# A minibinder for the RGS domain of mouse GRK3

The target is the RGS domain of mouse G protein-coupled receptor kinase 3 (GRK3).

Target sequence: TFDKIFNQKIGFLLFKDFCLNEIGEAVPQVKFYEEIKEYEKLDNEEDRLRRSRQMYDAYIMRELLSSTHQFSKQAVEHVQSHLSKKQVTATLFQPYIEEICESLRGDIFQKFMESDKFTRFC

Starting minibinder sequence: MSVDEQIRAVEAIMEPLIRHFSTRVMDLIAIAEDEGGDPEARARAARELRAAQAQLLALQEPLYRELARLLRQQRRERRRAGLPPAW

A model of the two together, with the target as the first chain:
Amino acid sequence: TFDKIFNQKIGFLLFKDFCLNEIGEAVPQVKFYEEIKEYEKLDNEEDRLRRSRQMYDAYIMRELLSSTHQFSKQAVEHVQSHLSKKQVTATLFQPYIEEICESLRGDIFQKFMESDKFTRFC
Amino acid sequence: MSVDEQIRAVEAIMEPLIRHFSTRVMDLIAIAEDEGGDPEARARAARELRAAQAQLLALQEPLYRELARLLRQQRRERRRAGLPPAW
């Protein structure tokens, strides 16, 4: 199911390719999710501060300016508050992970499960 | 001008604007949430933060609308040519 496939590297890569190349949906969410998982692997504060600021500009600030509100005010404020104080733990973006997964678990994942790409993998 | 060139032009306008306001927003949040800071300075930073966010949203909306239009056009042109999306 969703969690099992998403936690496998090959399953996630097929899902990402499906979103980007077959339906053109959830592209920012999937890219952000992938970058958050890579961010979580960083092992020092300097790298985390640099990366988190780049990711904030690319995904969070840019979306706030687009008048689309795909993510909750709480998630935005969590990241803004911690980042402004340079409190950059590995779990900084956890509220976004939770919201992205909730968004993807439904209709988009069902379409992927029904796709030729998933069927041929299995 | 090609669709790809138009997209790059819009992004070139957006990138420095995002960077500038992101830096200002972060600076203002740091002041507004400094529990040891001067309460009057904190209140001013909070007001400036709300004003900056509203201004930035208004400035960016037409740019994002144009970018969305261009990306849809790029996708249509690549599909007609038998090419994958450029994402």

Every structure and outcome described here comes from prediction, and none has been measured.

## Charged side chains on the two helices

The first mutant, with tryptophan in place of Glu11 in the binder's helix 1, is predicted to bind more weakly than the starting design. Glu11 forms a salt bridge with target Arg62, whereas the mutant cannot be placed on the target with confidence. A bulky, neutral ring cannot supply the negative half of that pair, which may explain the loss. The starting sequence remains the working design, the best so far and the one on which each mutant is built.

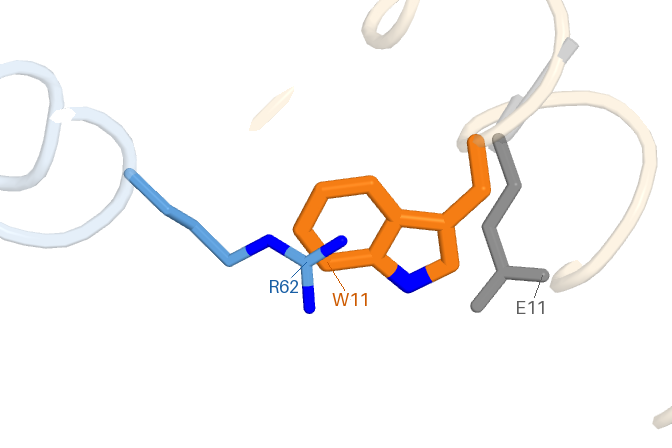
Tryptophan in place of binder Glu11 near target Arg62, with the old side chain in gray, the new one in orange and the target residue in blue. Here and below, any dashes link polar atoms that lie close in one sampled model; some don't hold up in repeat predictions, and the text doesn't count them.

Arginine in place of Glu61, in helix 2, scores about level with the working design and is not kept. Neither side chain holds a lasting contact with the target, so reversing the charge probably has little to act on. Binder Ser22 loses its packing against target Met61 at no apparent cost.

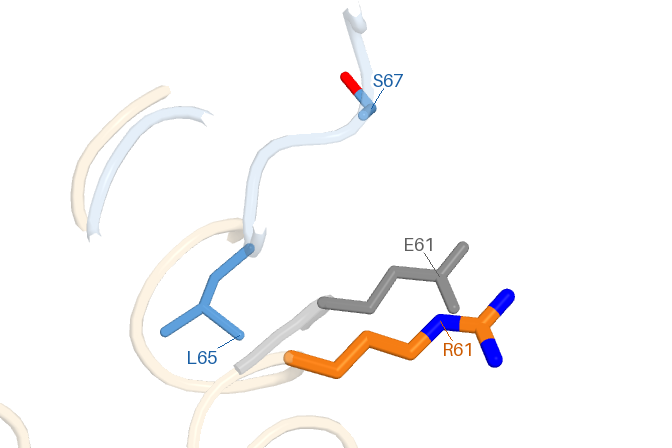
Arginine in place of binder Glu61, shown with target Leu65 and Ser67.

Back in helix 1, alanine in place of Arg19 leaves predicted binding essentially unchanged. The arginine only grazes target Arg53, and the alanine is similarly marginal beside target Arg53 and Asp57. Elsewhere, binder Ile18 gains a contact with target Leu65. The long side chain seems to contribute little at this stage, but removing it offers no advantage, so Arg19 stays.

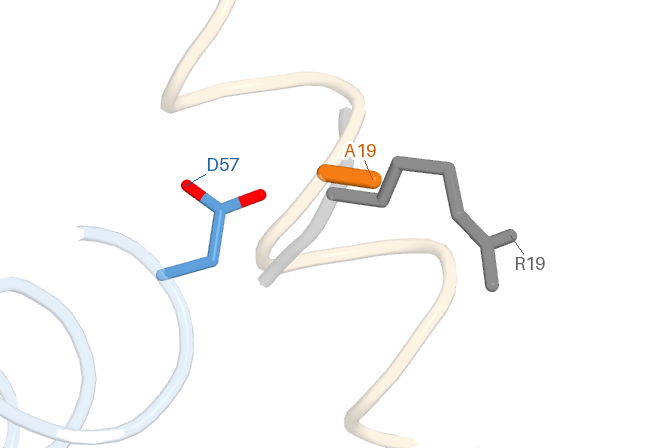
Alanine in place of binder Arg19, shown with target Asp57.

## Helix 1 and the target surface around Ser84

Histidine in place of Ile29 is disfavored by the calculation. The isoleucine rests against target Gln80 and Ser84, and with histidine no reliable arrangement of the complex emerges. Even polar residues have carbon atoms for a nonpolar neighbor to lie against, and a flat, polar ring may fit this surface less well.

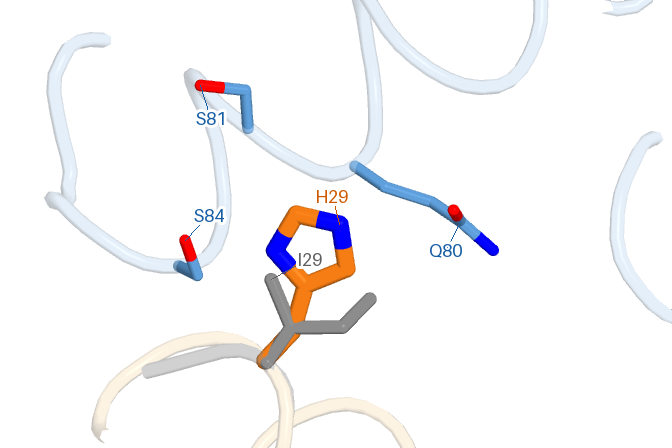
Histidine in place of binder Ile29, shown with target Gln80, Ser81 and Ser84.

With leucine in place of Ile29, the mutant is on a par with the working design. Leucine keeps the contact with target Gln80 but not Ser84, and binder Glu33 loses its salt bridge to target Lys85. Together, the two mutants suggest that aliphatic character matters more here than exact branching. Ile29 is retained.

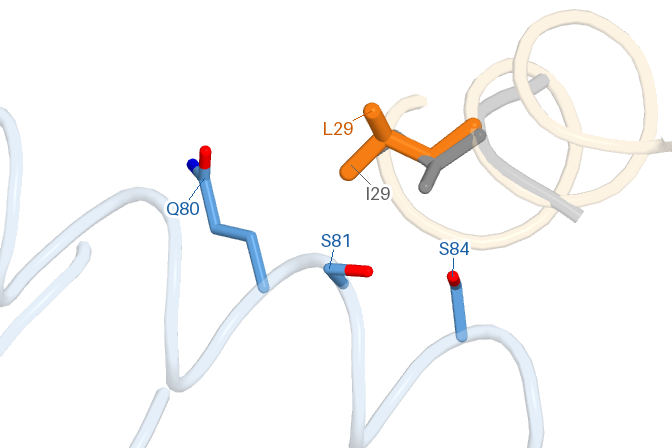
Leucine in place of binder Ile29, shown with target Gln80, Ser81 and Ser84.

One helical turn along, tyrosine in place of Glu33 is predicted to weaken binding greatly. The glutamate lies against target Ser81, hydrogen bonds to it and pairs with the positive charge of target Lys85. The mutant yields no trustworthy model of the complex. Lost charge and added bulk could both contribute, and this mutation cannot separate them.

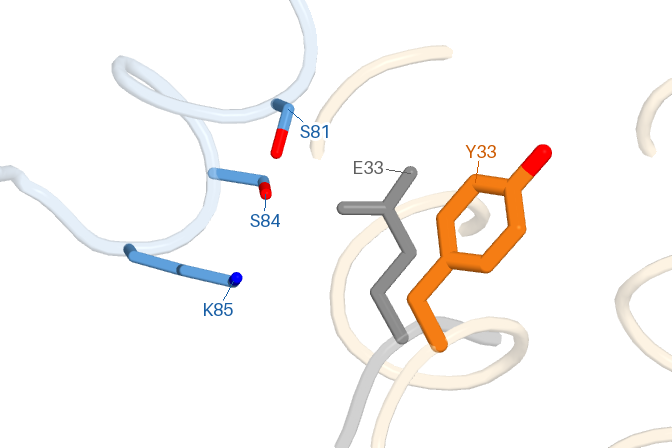
Tyrosine in place of binder Glu33, shown with target Ser81, Ser84 and Lys85.

Glycine in place of Met26 scores far below the working design. The methionine reaches into a patch formed by target Tyr56, Gln80, Leu83 and Ser84, and without it the binder's position becomes uncertain. Glycine has no side chain to fill that space, and its flexibility tends to destabilize helices, so it probably costs both packing and structure.

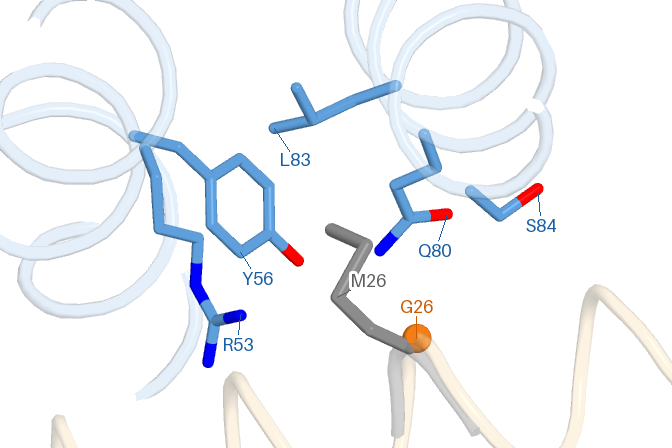
Glycine in place of binder Met26, with the mutant overlaid on the earlier design's pose beside target Arg53, Tyr56, Gln80, Leu83 and Ser84.

The mutant with leucine in place of Met26 is predicted to bind more tightly, and it becomes the working design. Leucine preserves the contacts with target Tyr56, Gln80, Leu83 and Ser84 and adds packing against target Arg53. It suits a helix and has fewer rotatable bonds than methionine, so it may fill the same patch while giving up less freedom of motion.

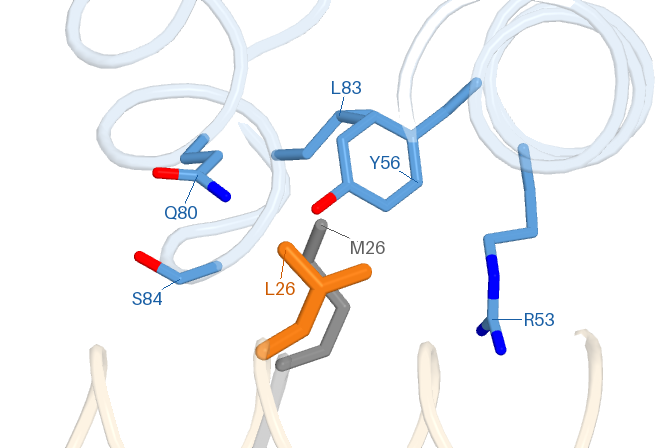
Leucine in place of binder Met26, shown with target Arg53, Tyr56, Gln80, Leu83 and Ser84.

## Helix 2 and the target surface around Leu65

Histidine in place of Leu56 is favored by the calculation and is carried forward alongside Leu26. Where the leucine lies against target Leu65, the histidine settles against target Met61. Aromatic rings often pair well with methionine, which is one plausible source of the gain. Binder Leu57, Gln60 and Tyr64 already cover target Leu65 in the starting design, so the old contact may be easy to spare.

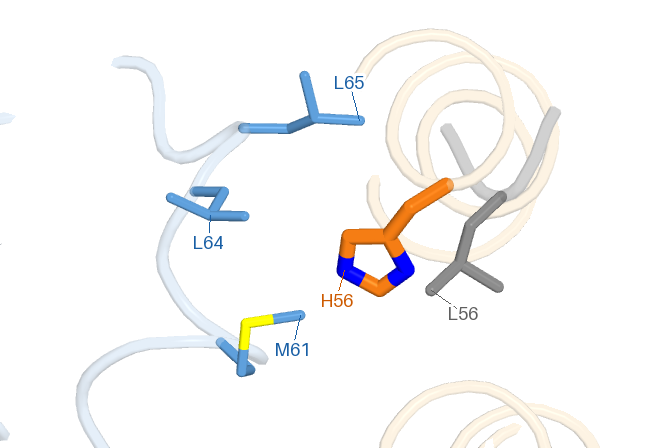
Histidine in place of binder Leu56, shown with target Met61, Leu64 and Leu65.

Glutamine in place of Glu61 is predicted to strengthen binding, and it joins Leu26 and His56 in the working design. The glutamate has no stable partner, whereas the glutamine hydrogen bonds to the backbone of target Leu65. An amide can donate a hydrogen bond to a backbone carbonyl, which a carboxylate cannot. Arginine is also a donor yet makes no difference here, so reach and geometry probably matter too. The gain comes despite binder Trp87 losing touch with target Gly24.

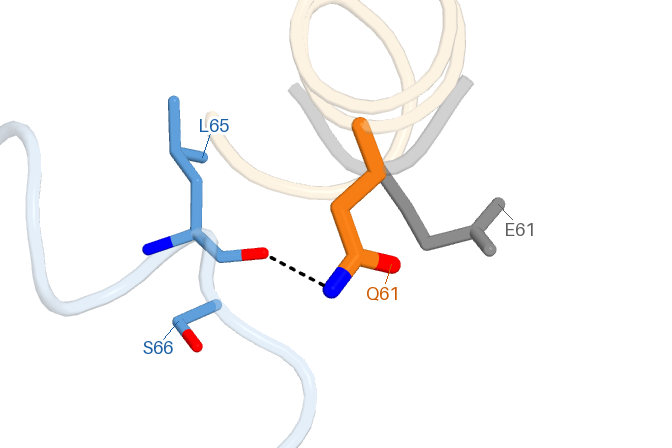
Glutamine in place of binder Glu61, shown with target Leu65 and Ser66.

## The middle of helix 1 and the C-terminal loop

Aspartate in place of Leu26 is strongly disfavored by the calculation. The leucine's packing against target Arg53, Tyr56, Gln80, Leu83 and Ser84 disappears, and the binder sits differently, with the aspartate forming a salt bridge to target Lys31. Burying a charge in the original patch would probably be costly, because it must shed its surrounding water. A new salt bridge is therefore no sign of improvement by itself, and Leu26 stays.

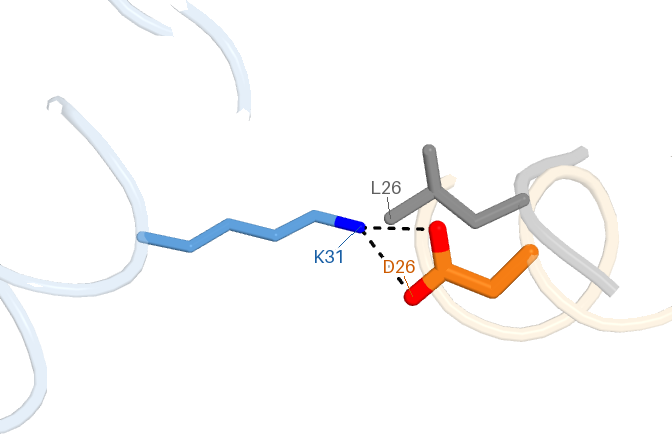
Aspartate in place of binder Leu26, with the old binder overlaid on the new pose beside target Lys31.

In the C-terminal loop, glycine in place of Pro85 makes no appreciable difference to predicted binding. The proline only brushes target Leu20 and Asn21, while the glycine's backbone hydrogen bonds to that asparagine. A more flexible loop may offset the new bond, and the mutation is not adopted.

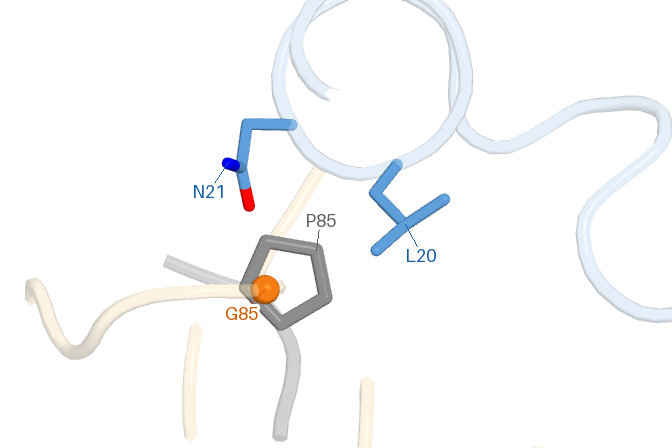
Glycine in place of binder Pro85, shown with target Leu20 and Asn21.

The mutant with isoleucine in place of Phe21, in helix 1, is predicted to bind more weakly. The phenylalanine makes only glancing contact with target Met61, whereas the isoleucine presses against target Leu65. Binder Ile18 and Val25 gain contacts with target Met61, but binder His56 and Gln60 lose theirs with target Leu65. One reading is that Phe21 helps position the two helices, and that the mutant gains on helix 1 at the expense of helix 2. Phe21 is kept.

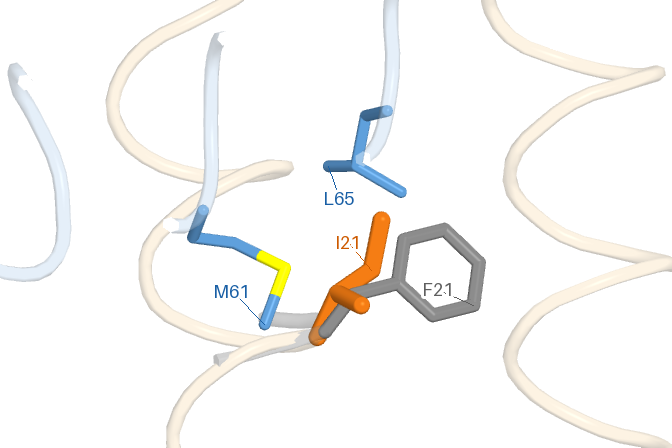
Isoleucine in place of binder Phe21, shown with target Met61 and Leu65.

Tyrosine in place of Thr23, also in helix 1, scores below the working design. The threonine hydrogen bonds to target Arg53, while the tyrosine merely lies against it. Binder Trp87 gains packing with target Gly24 and a backbone hydrogen bond to target Lys31, but these do not make up the difference. A small polar partner appears to suit this arginine better than a large ring.

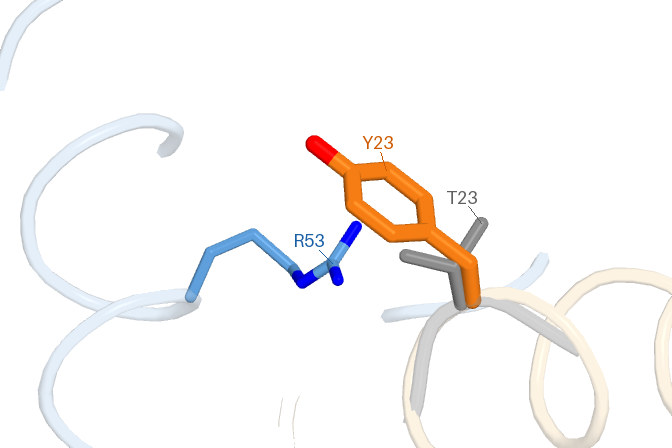
Tyrosine in place of binder Thr23, shown with target Arg53.

At the binder's last residue, lysine in place of Trp87 is neither favored nor disfavored. The tryptophan spreads over target Leu20, Val27 and Lys31, while the lysine scarcely reaches the latter two. Losing this packing without penalty suggests that the tail contributes less than its contacts imply. The working design is unchanged.

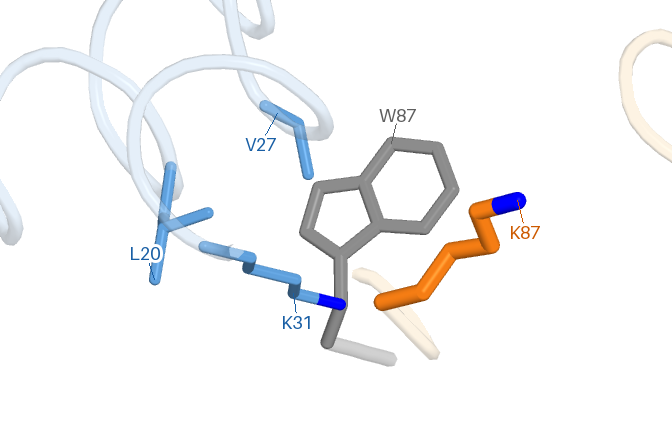
Lysine in place of binder Trp87, shown with target Leu20, Val27 and Lys31.

Glutamine in place of Trp87 scores about the same as the working design. The ring's packing gives way to a hydrogen bond from the residue's backbone to target Lys31. Aromatic, charged and neutral polar side chains thus fare alike here, as might be expected at a mobile chain end. Trp87 remains.

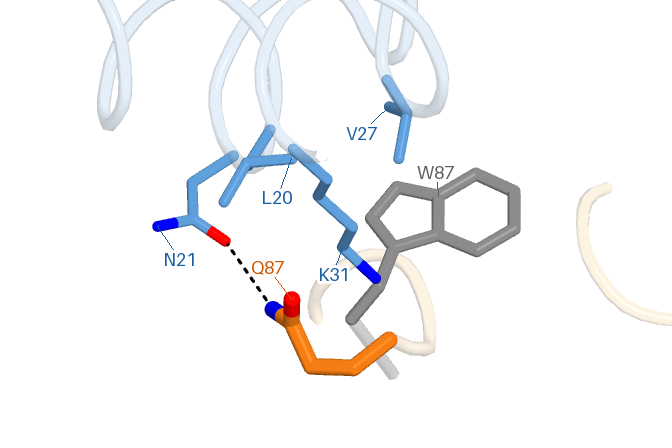
Glutamine in place of binder Trp87, shown with target Leu20, Asn21, Val27 and Lys31.

## The flanks of helix 1

Methionine in place of Ile18 leaves predicted binding about where it is. The isoleucine sits against target Asp57 and Arg62, and the methionine keeps both while also reaching target Met61. Its greater flexibility may cancel the value of the added contact, and Ile18 is retained.

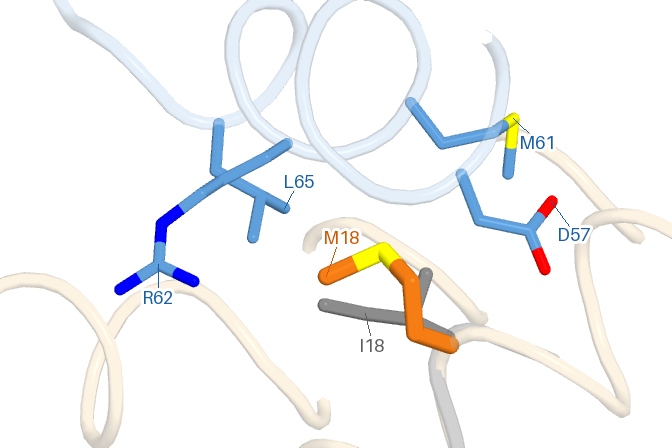
Methionine in place of binder Ile18, shown with target Asp57, Met61, Arg62 and Leu65.

Glutamine in place of Glu33 is roughly neutral in the calculation and is not carried forward. The hydrogen bond to target Ser81 survives, the salt bridge to target Lys85 is lost, and binder Tyr64 gains a contact with target Arg62. The charge therefore seems dispensable. In that light, the large penalty for tyrosine at position 33 more likely reflects its bulk or the loss of the hydrogen bond.

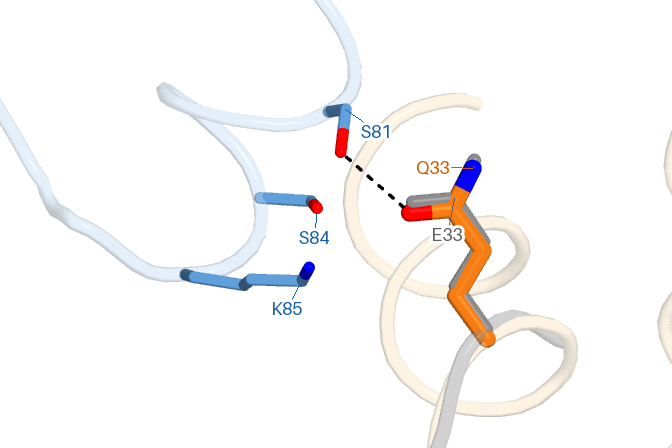
Glutamine in place of binder Glu33, shown with target Ser81, Ser84 and Lys85.

With leucine in place of Ala30, the mutant is predicted to bind about as tightly as the working design. The alanine touches target Ser84, and the leucine extends that contact to target Lys85. There seems to be room for a larger side chain but little reward for covering this polar surface, so Ala30 stays.

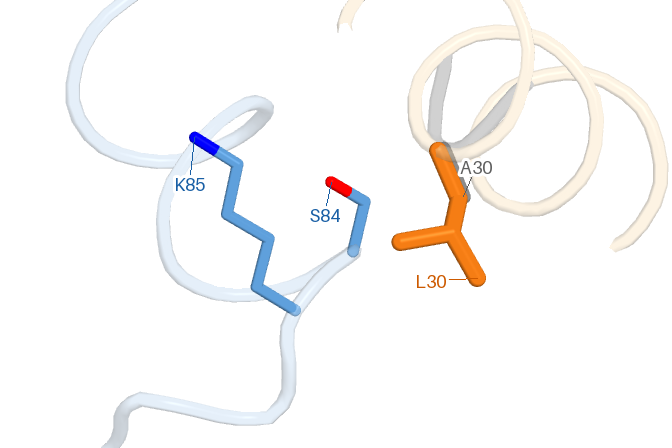
Leucine in place of binder Ala30, shown with target Ser84 and Lys85.

## The interface as a whole

The best design in the series carries leucine in place of Met26, histidine in place of Leu56 and glutamine in place of Glu61. It scores far above the starting design, and its interface is predicted with confidence.

Final sequence: MSVDEQIRAVEAIMEPLIRHFSTRVLDLIAIAEDEGGDPEARARAARELRAAQAQHLALQQPLYRELARLLRQQRRERRRAGLPPAW

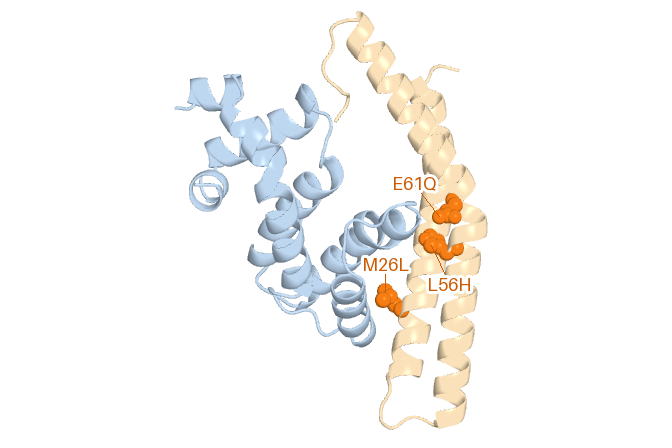
The whole final complex, with the target in pale blue, the binder in pale orange and the side chains that differ from the start as orange spheres.

On helix 1, the predictions favor a hydrophobic anchor at position 26, set against target Arg53, Tyr56, Gln80, Leu83 and Ser84. Leucine is the best of the residues tried there, supported by isoleucine or leucine at position 29. Polar contacts lie on either side: binder Glu11 pairs with target Arg62, binder Thr23 hydrogen bonds to target Arg53, and glutamate or glutamine at position 33 hydrogen bonds to target Ser81. In the final model, binder Arg19 and Ser22 also engage target Arg53 and Asp57, although Arg19 is replaceable in the starting design and Ser22 is untested.

On helix 2, the predictions favor side chains that can hydrogen bond to the target's backbone, with binder His56 reaching target Met61 and binder Gln61 reaching target Leu65. Binder His56, Leu57, Gln60 and Tyr64 pack around that same leucine, and phenylalanine at position 21 may support this arrangement from helix 1. Binder positions 18, 30, 85 and 87 tolerate the mutations tried without benefiting from them.

The calculations argue most strongly against glycine or aspartate at position 26 and tyrosine at 33. They also disfavor large aromatic rings in place of the polar partners at 11 and 23, histidine at 29 and isoleucine at 21. Overall, they favor a well-fitted nonpolar anchor flanked by polar groups of the right reach, and give little credit to extra contact for its own sake.